Mutating a minibinder against a Streptomyces lectin domain

The target is a ricin-type beta-trefoil lectin domain protein from Streptomyces, and the binder is a 68-residue miniprotein.

Target sequence: MTRYLRAATALGAISLFGLGVTAAPASAAGFGPIKHSVTGKCIDVKGGSTQVHALILQWGCHGGSNQAWLKVPVSGGFQLLNQNSGLCLDISSNTAQVPNGTGLQLFGCDIAAVWQLKDPFGNAGQLQHVASGKCIDLESGSAADGARIQMWDCFTNNTNQIWTMPA

Starting binder: MDLEEISPGVYRTRVNGKIVDITVLEQEDGTVWVILVFEARAKVKKVKAEPDKSLREYAEEILEEFLR

This is the structural model for those sequences.
Amino acid sequence: MTRYLRAATALGAISLFGLGVTAAPASAAGFGPIKHSVTGKCIDVKGGSTQVHALILQWGCHGGSNQAWLKVPVSGGFQLLNQNSGLCLDISSNTAQVPNGTGLQLFGCDIAAVWQLKDPFGNAGQLQHVASGKCIDLESGSAADGARIQMWDCFTNNTNQIWTMPA
Amino acid sequence: MDLEEISPGVYRTRVNGKIVDITVLEQEDGTVWVILVFEARAKVKKVKAEPDKSLREYAEEILEEFLR
Repeated sequence: MTRYLRAATALGAISLFGLGVTAAPASAAGFGPIKHSVTGKCIDVKGGSTQVHALILQWGCHGGSNQAWLKVPVSGGFQLLNQNSGLCLDISSNTAQVPNGTGLQLFGCDIAAVWQLKDPFGNAGQLQHVASGKCIDLESGSAADGARIQMWDCFTNNTNQIWTMPA
Repeated sequence: MDLEEISPGVYRTRVNGKIVDITVLEQEDGTVWVILVFEARAKVKKVKAEPDKSLREYAEEILEEFLR
């Protein structure tokens, strides 16, 4: 029952009720970058690969589809669908035991990892792998393009593990 | 098996009592994403938009494939 005013034009059109207009489905689709909280850089599929097992790294954000991810709600959490490849963010190991330092990859969404965001109040926090309890971690907090992204034990207040989800 | 449109471009049905949700996302570049979710899994298709094909028809196709 909260009323919202919403522009029907770029600047000032006002709609009072019933504005469930999804006139911009692409924007509402939620494909967008996942950015590191400190470096401001993106989770990137190396070389724009569309292949299963493609490597995942940090790279400067450039708006490309290989850096665009959609949060797909599933039972127990969500999957992260890569716009360029149609594949999902996964880990490079079995889900039962995931050693610290395990890499990330692209894999089919039918069996790829399920994630949760450990942030009770917003869209930024630790991206936790549900099956193993490990978190996506920027190795050594490196600001370099090409820096490794890995699975690691989740640590409170570890900014290496804080990511901002797409809007 | 009937698909209920539960929001624009999002369709729901039940298979053996369990929810199946299908999201059809049409992009400005002519790409259509068709995302079927069942339990902890997703089936994903990325296709070109076809003339005379409704969002519901994309949802029906991926459901039929899932049920095969």

The site combines strand residues of the target, including Val72, Gln79 and Leu81, with loops carrying Phe31, Val74, Ser75, Gln83 and Cys109 to Val114. All structures and changes in binding described here are computer predictions, with no laboratory measurement behind them.

At the start, the binder's fourth strand lays Trp33, Ile35 and Val37 against this surface. Glu39 and Ala40, in the following loop, meet the target's Ser75, and the fifth strand brings in Arg41, Ala42 and Val44. Each mutant is made from the current lead, initially the starting design, and compared with it.

1. Glu39Gln + Ala42Tyr underperforms badly in silico. In the lead, Glu39 makes a backbone-to-backbone hydrogen bond with the target's Ser75, and Ala42 does likewise with Cys109 and Asp110. The mutant cannot be placed reliably. A tyrosine ring may not fit where the main chains come so close, but the two mutations cannot be separated here.

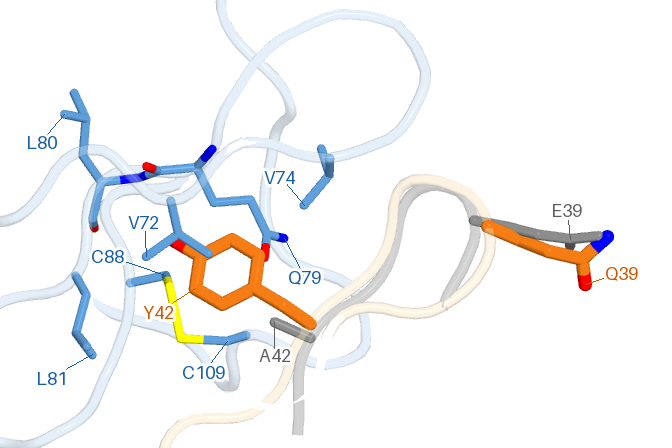
Glu39Gln + Ala42Tyr overlaid on the lead's pose near the target's Val72, Gln79 and Cys109, with old side chains gray, new ones orange and target residues blue. Only one of the repeated predictions is pictured each time, with dashes for its possible hydrogen bonds; the text counts only contacts that most of the models share.

2. With Glu39Asp + Ala42Gly, the modelled interaction gets much weaker. The same two backbone anchors are involved, and again no dependable pose emerges. Glycine cannot be too bulky, but its flexibility could loosen the strand that meets the target's Cys109 and Asp110. The shorter acid at 39 may also contribute.

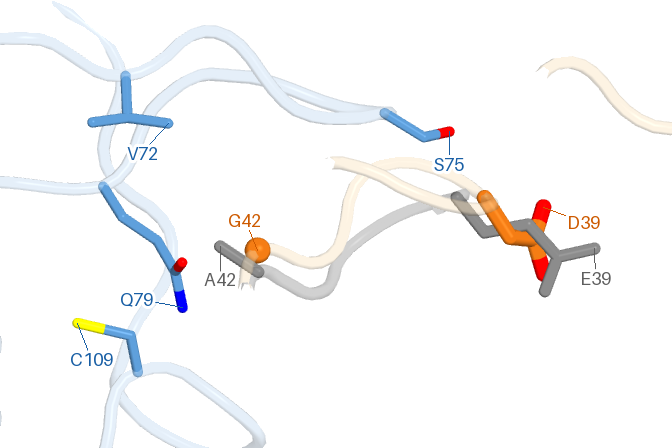
Glu39Asp + Ala42Gly superimposed on the lead's pose beside the target's Ser75, Gln79 and Cys109.

3. Val37Pro falls far short of the lead in silico. Val37 rests against the target's Val74, whereas the proline mutant has no clear docking position. Proline lacks an amide hydrogen and suits strands poorly, so it probably disturbs the binder's sheet along with this hydrophobic contact.

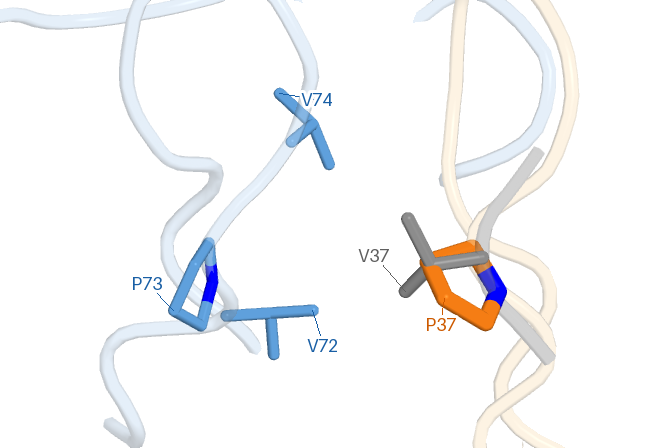
Val37Pro laid onto the lead's pose, with the target's Val72, Pro73 and Val74.

4. Val44Leu makes the modelled interaction much weaker. Valine sits against the target's Leu81 and Cys109, and with leucine the placement becomes uncertain. Both are hydrophobic, so shape is the likely issue: leucine reaches farther and lacks the beta branch that suits a strand.

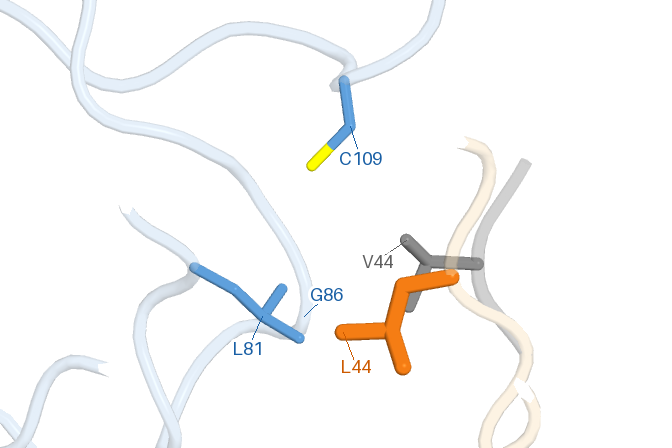
Val44Leu overlaid on the lead's pose near the target's Leu81, Gly86 and Cys109.

5. Val44Phe underperforms by a wide margin in silico, and it too yields no trustworthy pose. Taken with leucine, this suggests that the space beside the target's Leu81 and Cys109 has little room for anything larger than valine.

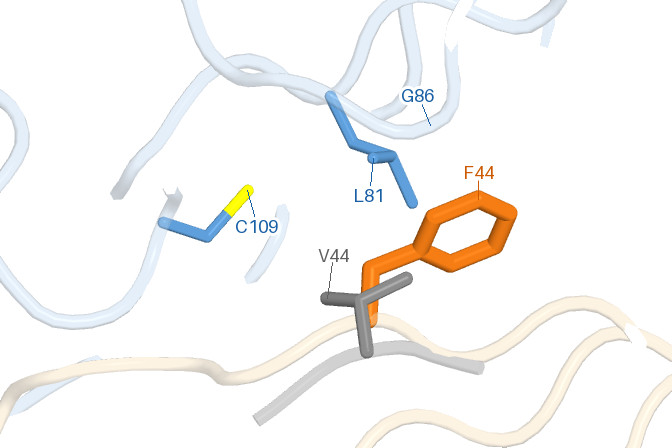
Val44Phe superimposed on the lead's pose, facing the target's Leu81, Gly86 and Cys109.

6. Glu39Tyr leaves the modelled interaction about as strong as before, so it is not kept. The binder shifts, but the backbone hydrogen bond to the target's Ser75 survives. Position 39 seems to work through its main chain, which points to position 42 as the likelier trouble in the first two mutants.

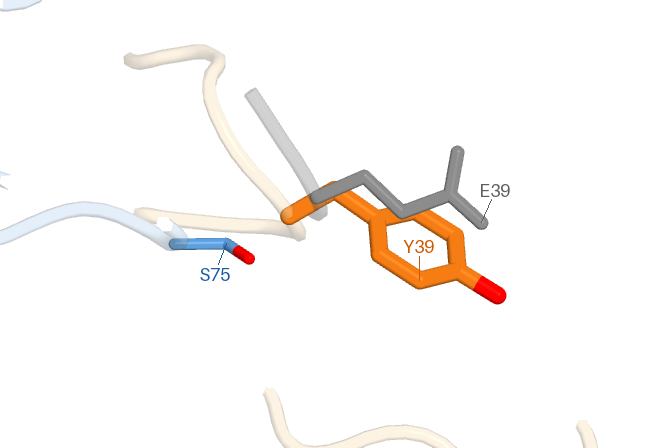
Glu39Tyr next to the target's Ser75.

7. For Ala42Lys, the modelled interaction is far weaker. Alanine's backbone bonds to the target's Cys109 and Asp110 give way to a complex that cannot be defined with confidence. Lysine might seem a natural partner for Asp110, but a long, charged chain probably cannot be accommodated at such close approach.

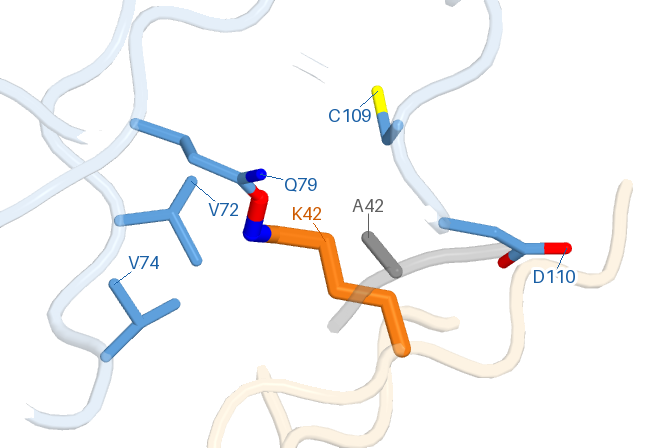
Ala42Lys among the target's Val72, Gln79, Cys109 and Asp110.

8. Leu25Val + Lys46Arg underperforms heavily in silico. In the lead, Leu25 only grazes the target's Ala29 and Leu70, and Lys46 only brushes Gln83 and Asn84, yet the mutant has no reliable pose. Such light contacts do not explain the loss, and neither mutation can be singled out.

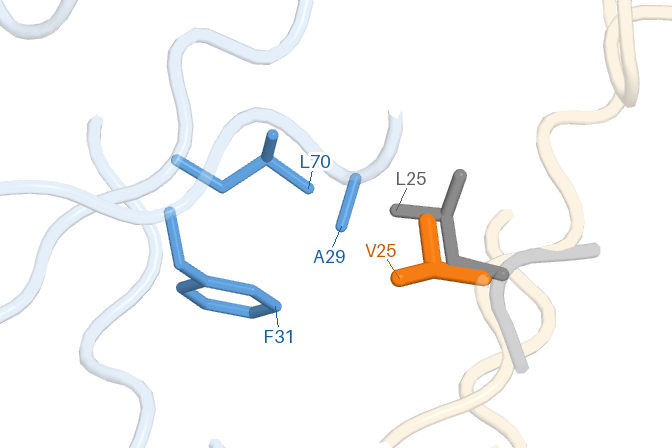
Leu25Val with the target's Ala29, Phe31 and Leu70.

9. The modelled interaction weakens sharply with Ala40Leu. The alanine lies against the target's Ser75, while the leucine mutant finds no convincing position. A bulky hydrophobic group may be ill suited to a loop site beside a serine.

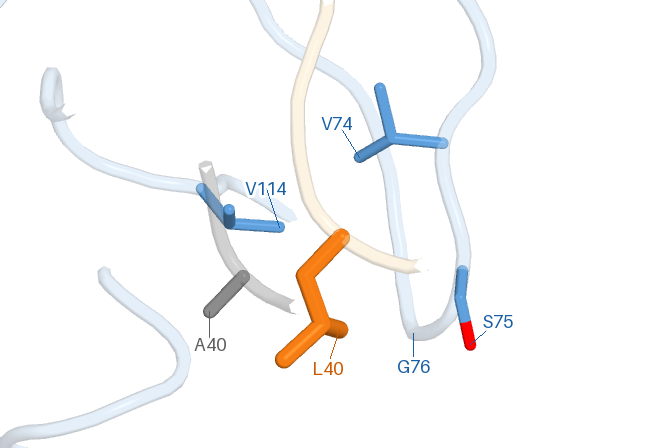
Ala40Leu near the target's Val74, Ser75 and Val114.

10. Glu39Asp + Arg41Lys underperforms in silico. In a shifted pose, Asp39 keeps the backbone bond to the target's Ser75. Arg41 lies along the target's Asp110 and hydrogen-bonds to its backbone, but Lys41 merely skims Val74, Gln79, Cys109 and Asp110. Losing arginine's broad guanidinium group is the likelier cost, though it is not tested alone.

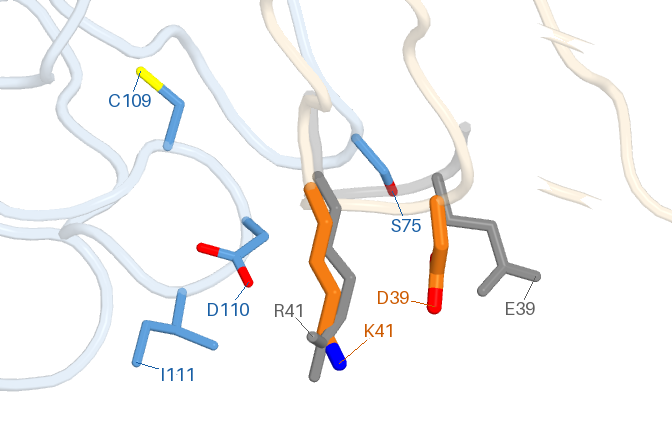
Glu39Asp + Arg41Lys with the target's Ser75, Cys109, Asp110 and Ile111.

11. Ala40Val also gives a much weaker modelled interaction. Where alanine touches the target's Ser75, valine leaves the docking unresolved. As with leucine, branched nonpolar bulk appears unwelcome, and valine may restrict the loop's backbone as well.

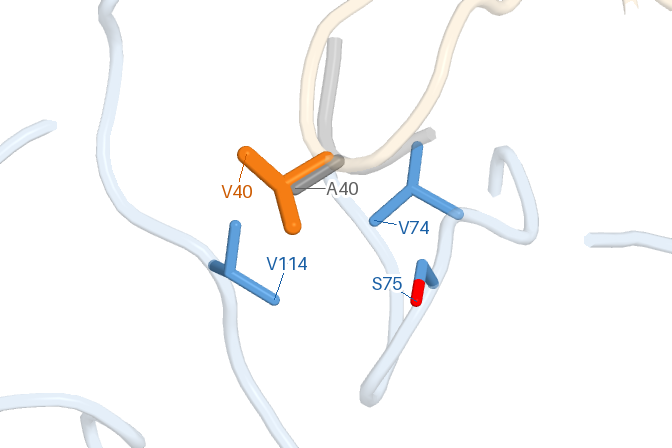
Ala40Val beside the target's Val74, Ser75 and Val114.

12. Glu26Ala + Lys46Gln performs on a par with the lead in silico and is not carried forward. Glu26 has only a glancing contact with the target's Pro25, as Lys46 does with Gln83 and Asn84. The pose moves and neither replacement touches the target consistently, so these peripheral contacts seem to matter little at this stage.

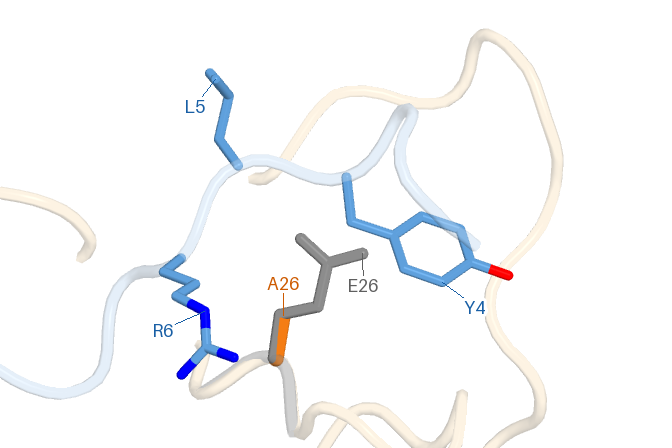
Glu26Ala near the target's Tyr4, Leu5 and Arg6, with the lead overlaid on the mutant's pose.

13. With Ala40Gln, the modelled interaction is essentially unchanged, and alanine stays. Glutamine keeps the contact with the target's Ser75 and adds a hydrogen bond to its backbone, for no net gain. Size alone therefore seems not to explain leucine and valine, since a longer, polar side chain is tolerated.

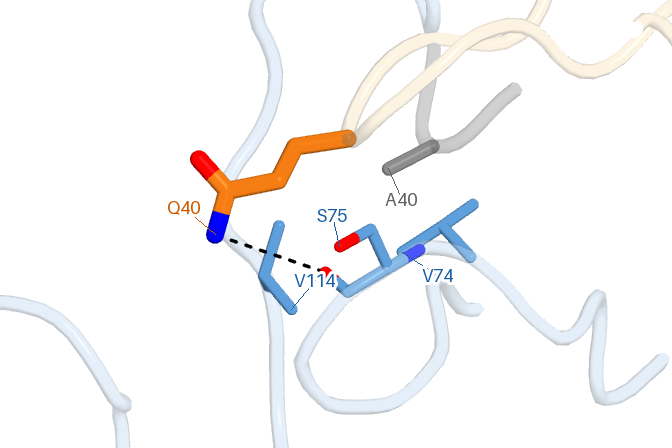
Ala40Gln with the target's Val74, Ser75 and Val114.

14. Ala40Asp outperforms in silico and becomes the current lead. Aspartate still rests on the target's Ser75, but the binder settles differently. Arg41 gains a hydrogen bond to the backbone of the target's Ala112, and Ala42 exchanges its backbone bond with Cys109 for one to Gln79. A short polar residue often suits a turn, and the benefit may come from repositioning these neighbours.

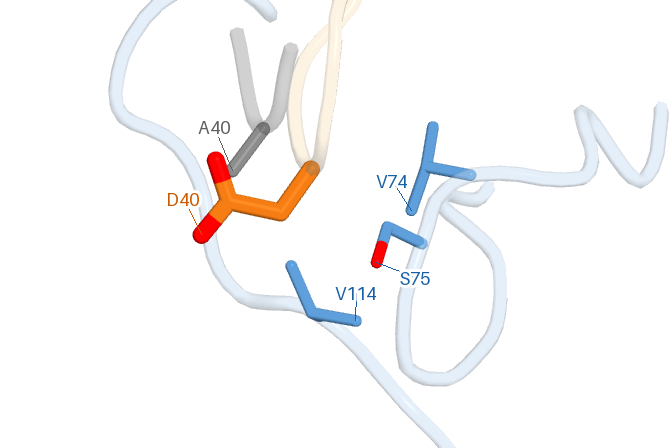
Ala40Asp alongside the target's Val74, Ser75 and Val114.

15. Added to Asp40, Pro8Glu + Gln27Met makes the modelled interaction much stronger, and both mutations pass into the current lead. Position 8 has no lasting target contact before or after. Gln27 only brushes the target's Ala29, Phe31 and Gln83, whereas Met27, in a shifted pose, nestles against Ala26 and Ser27. Methionine's flexible, nonpolar chain plausibly suits these small residues, but an indirect effect of replacing the loop proline cannot be excluded.

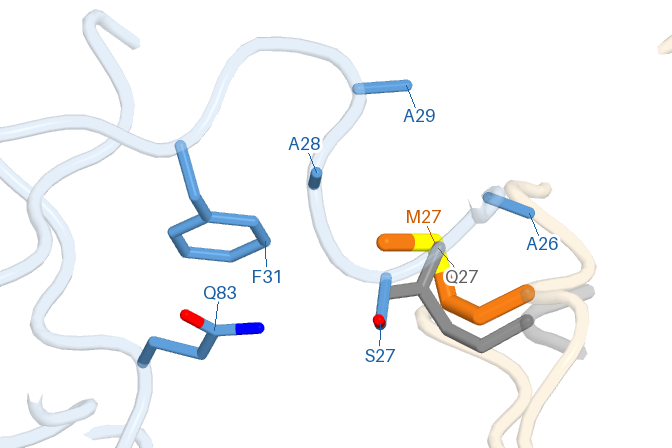
Gln27Met near the target's Ala26, Ser27, Phe31 and Gln83.

16. Val44Leu, made now in this newer background, underperforms severely in silico. This time there is a pose to inspect. Leucine gives up valine's contacts with the target's Leu81 and Cys109 and lies against Gly86 instead. The binder moves, and Lys46 switches its hydrogen bond from the backbone of the target's Gln83 to that of Ser85. This fits the idea that a larger side chain pushes the strand out of place.

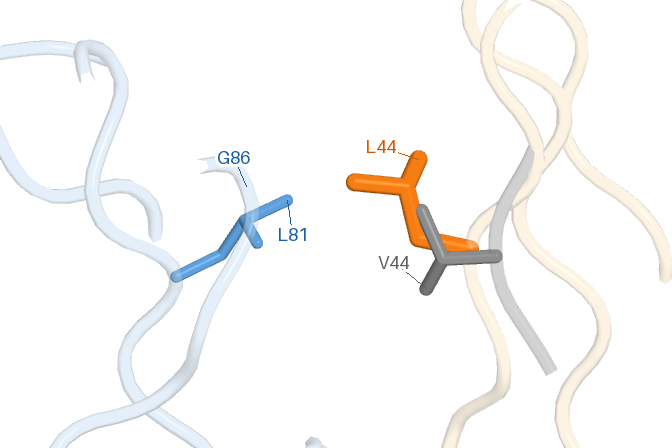
Val44Leu by the target's Leu81 and Gly86, with the lead superimposed on the mutant's pose.

17. The modelled interaction gets stronger with Trp33Phe, which joins the current lead. Tryptophan spans the target's Phe31, Leu81, Gln83 and Gly86, while phenylalanine retains only Phe31 and Gln83. As the pose adjusts, the binder's Lys46 comes to rest on Gly86. The smaller ring may preserve the useful aromatic contact while letting the adjacent strand seat better.

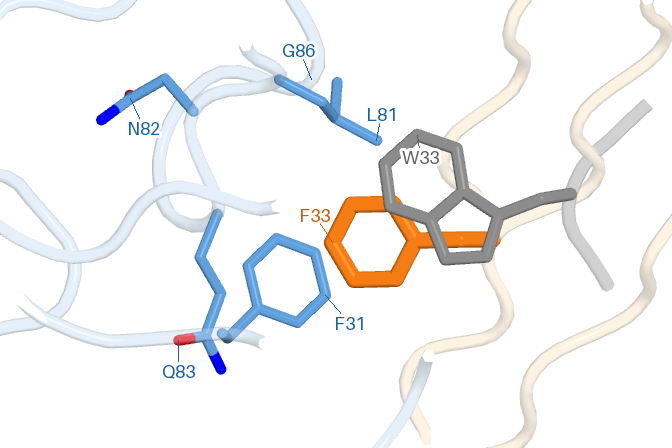
Trp33Phe among the target's Phe31, Leu81, Gln83 and Gly86.

18. Asp21Leu + Arg41Leu weakens the modelled interaction. Arg41 in the lead lies across the target's Asp110, Ile111 and Val114 and hydrogen-bonds to the backbone of Ala112. Leucine, shorter and unable to make that bond, keeps only Asp110 in a shifted pose. Position 21 goes from no stable contact to a faint one with the target's Ala23. Arginine's loss is again the probable cause, though again a second mutation is present.

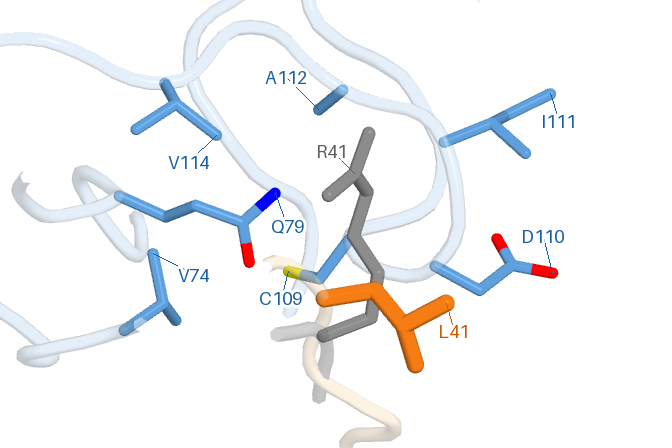
Arg41Leu with the target's Asp110, Ile111, Ala112 and Val114.

19. Ile6Val makes no appreciable difference in silico and is not retained. Ile6 has no consistent contact with the target, and valine only just reaches the target's Ile14 after a shift in pose. A conservative change away from the main interface would be expected to do little.

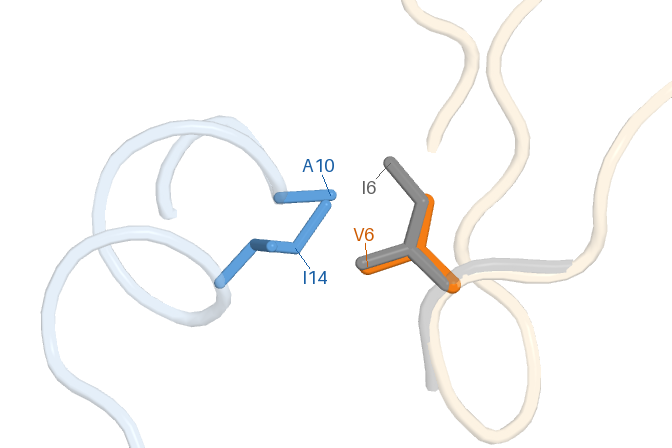
Ile6Val near the target's Ala10 and Ile14, with the lead overlaid on the mutant's pose.

The best design overall is mutant 17, which carries Pro8Glu + Gln27Met + Trp33Phe + Ala40Asp. It far outperforms the starting design in silico, and its interface is predicted with confidence.

Final binder: MDLEEISEGVYRTRVNGKIVDITVLEMEDGTVFVILVFEDRAKVKKVKAEPDKSLREYAEEILEEFLR

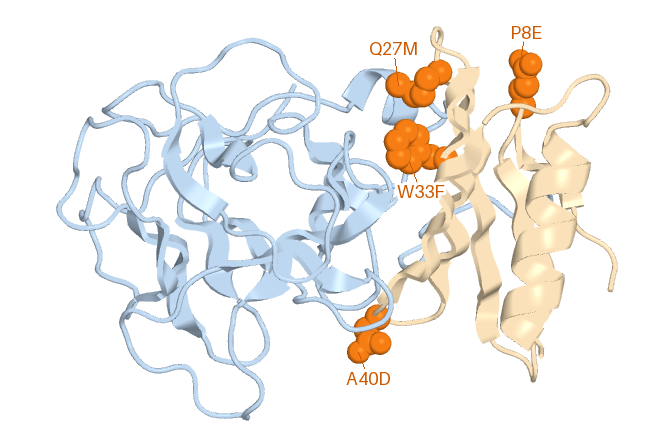
The whole final complex, with the target pale blue, the binder pale orange and the side chains that differ from the start as orange spheres.

The predictions favor a binder that presents a closely fitted hydrophobic sheet to this target. Phe33 meets the target's Phe31 and Gln83, Ile35 covers Leu81, Val37 meets Val74, and Val44 fits against Leu81 and Cys109. At one edge, Val10, Leu25 and Met27 touch the target's Pro25, Ala28 and Phe31 respectively in the final model, although methionine's benefit is seen only together with Glu8.

Polar contacts, mostly to the target's backbone, complete the predicted interface. Position 39 bonds to the target's Ser75 through its main chain and tolerates a very different side chain. Position 40 does best with aspartate. Arginine appears preferable at 41, reaching across the target's Asp110 to Val114 loop, and alanine at 42, where the backbone bonds to the target's Gln79 and Asp110. Lys46 bonds to the backbone of the target's Gln83 and Asn84, though it was dispensable in an earlier background.

The models argue against proline at 37, leucine or valine at 40, lysine and probably tyrosine or glycine at 42, and leucine or phenylalanine at 44. Along the sheet, they favor side chains compact enough to let the two backbones approach closely.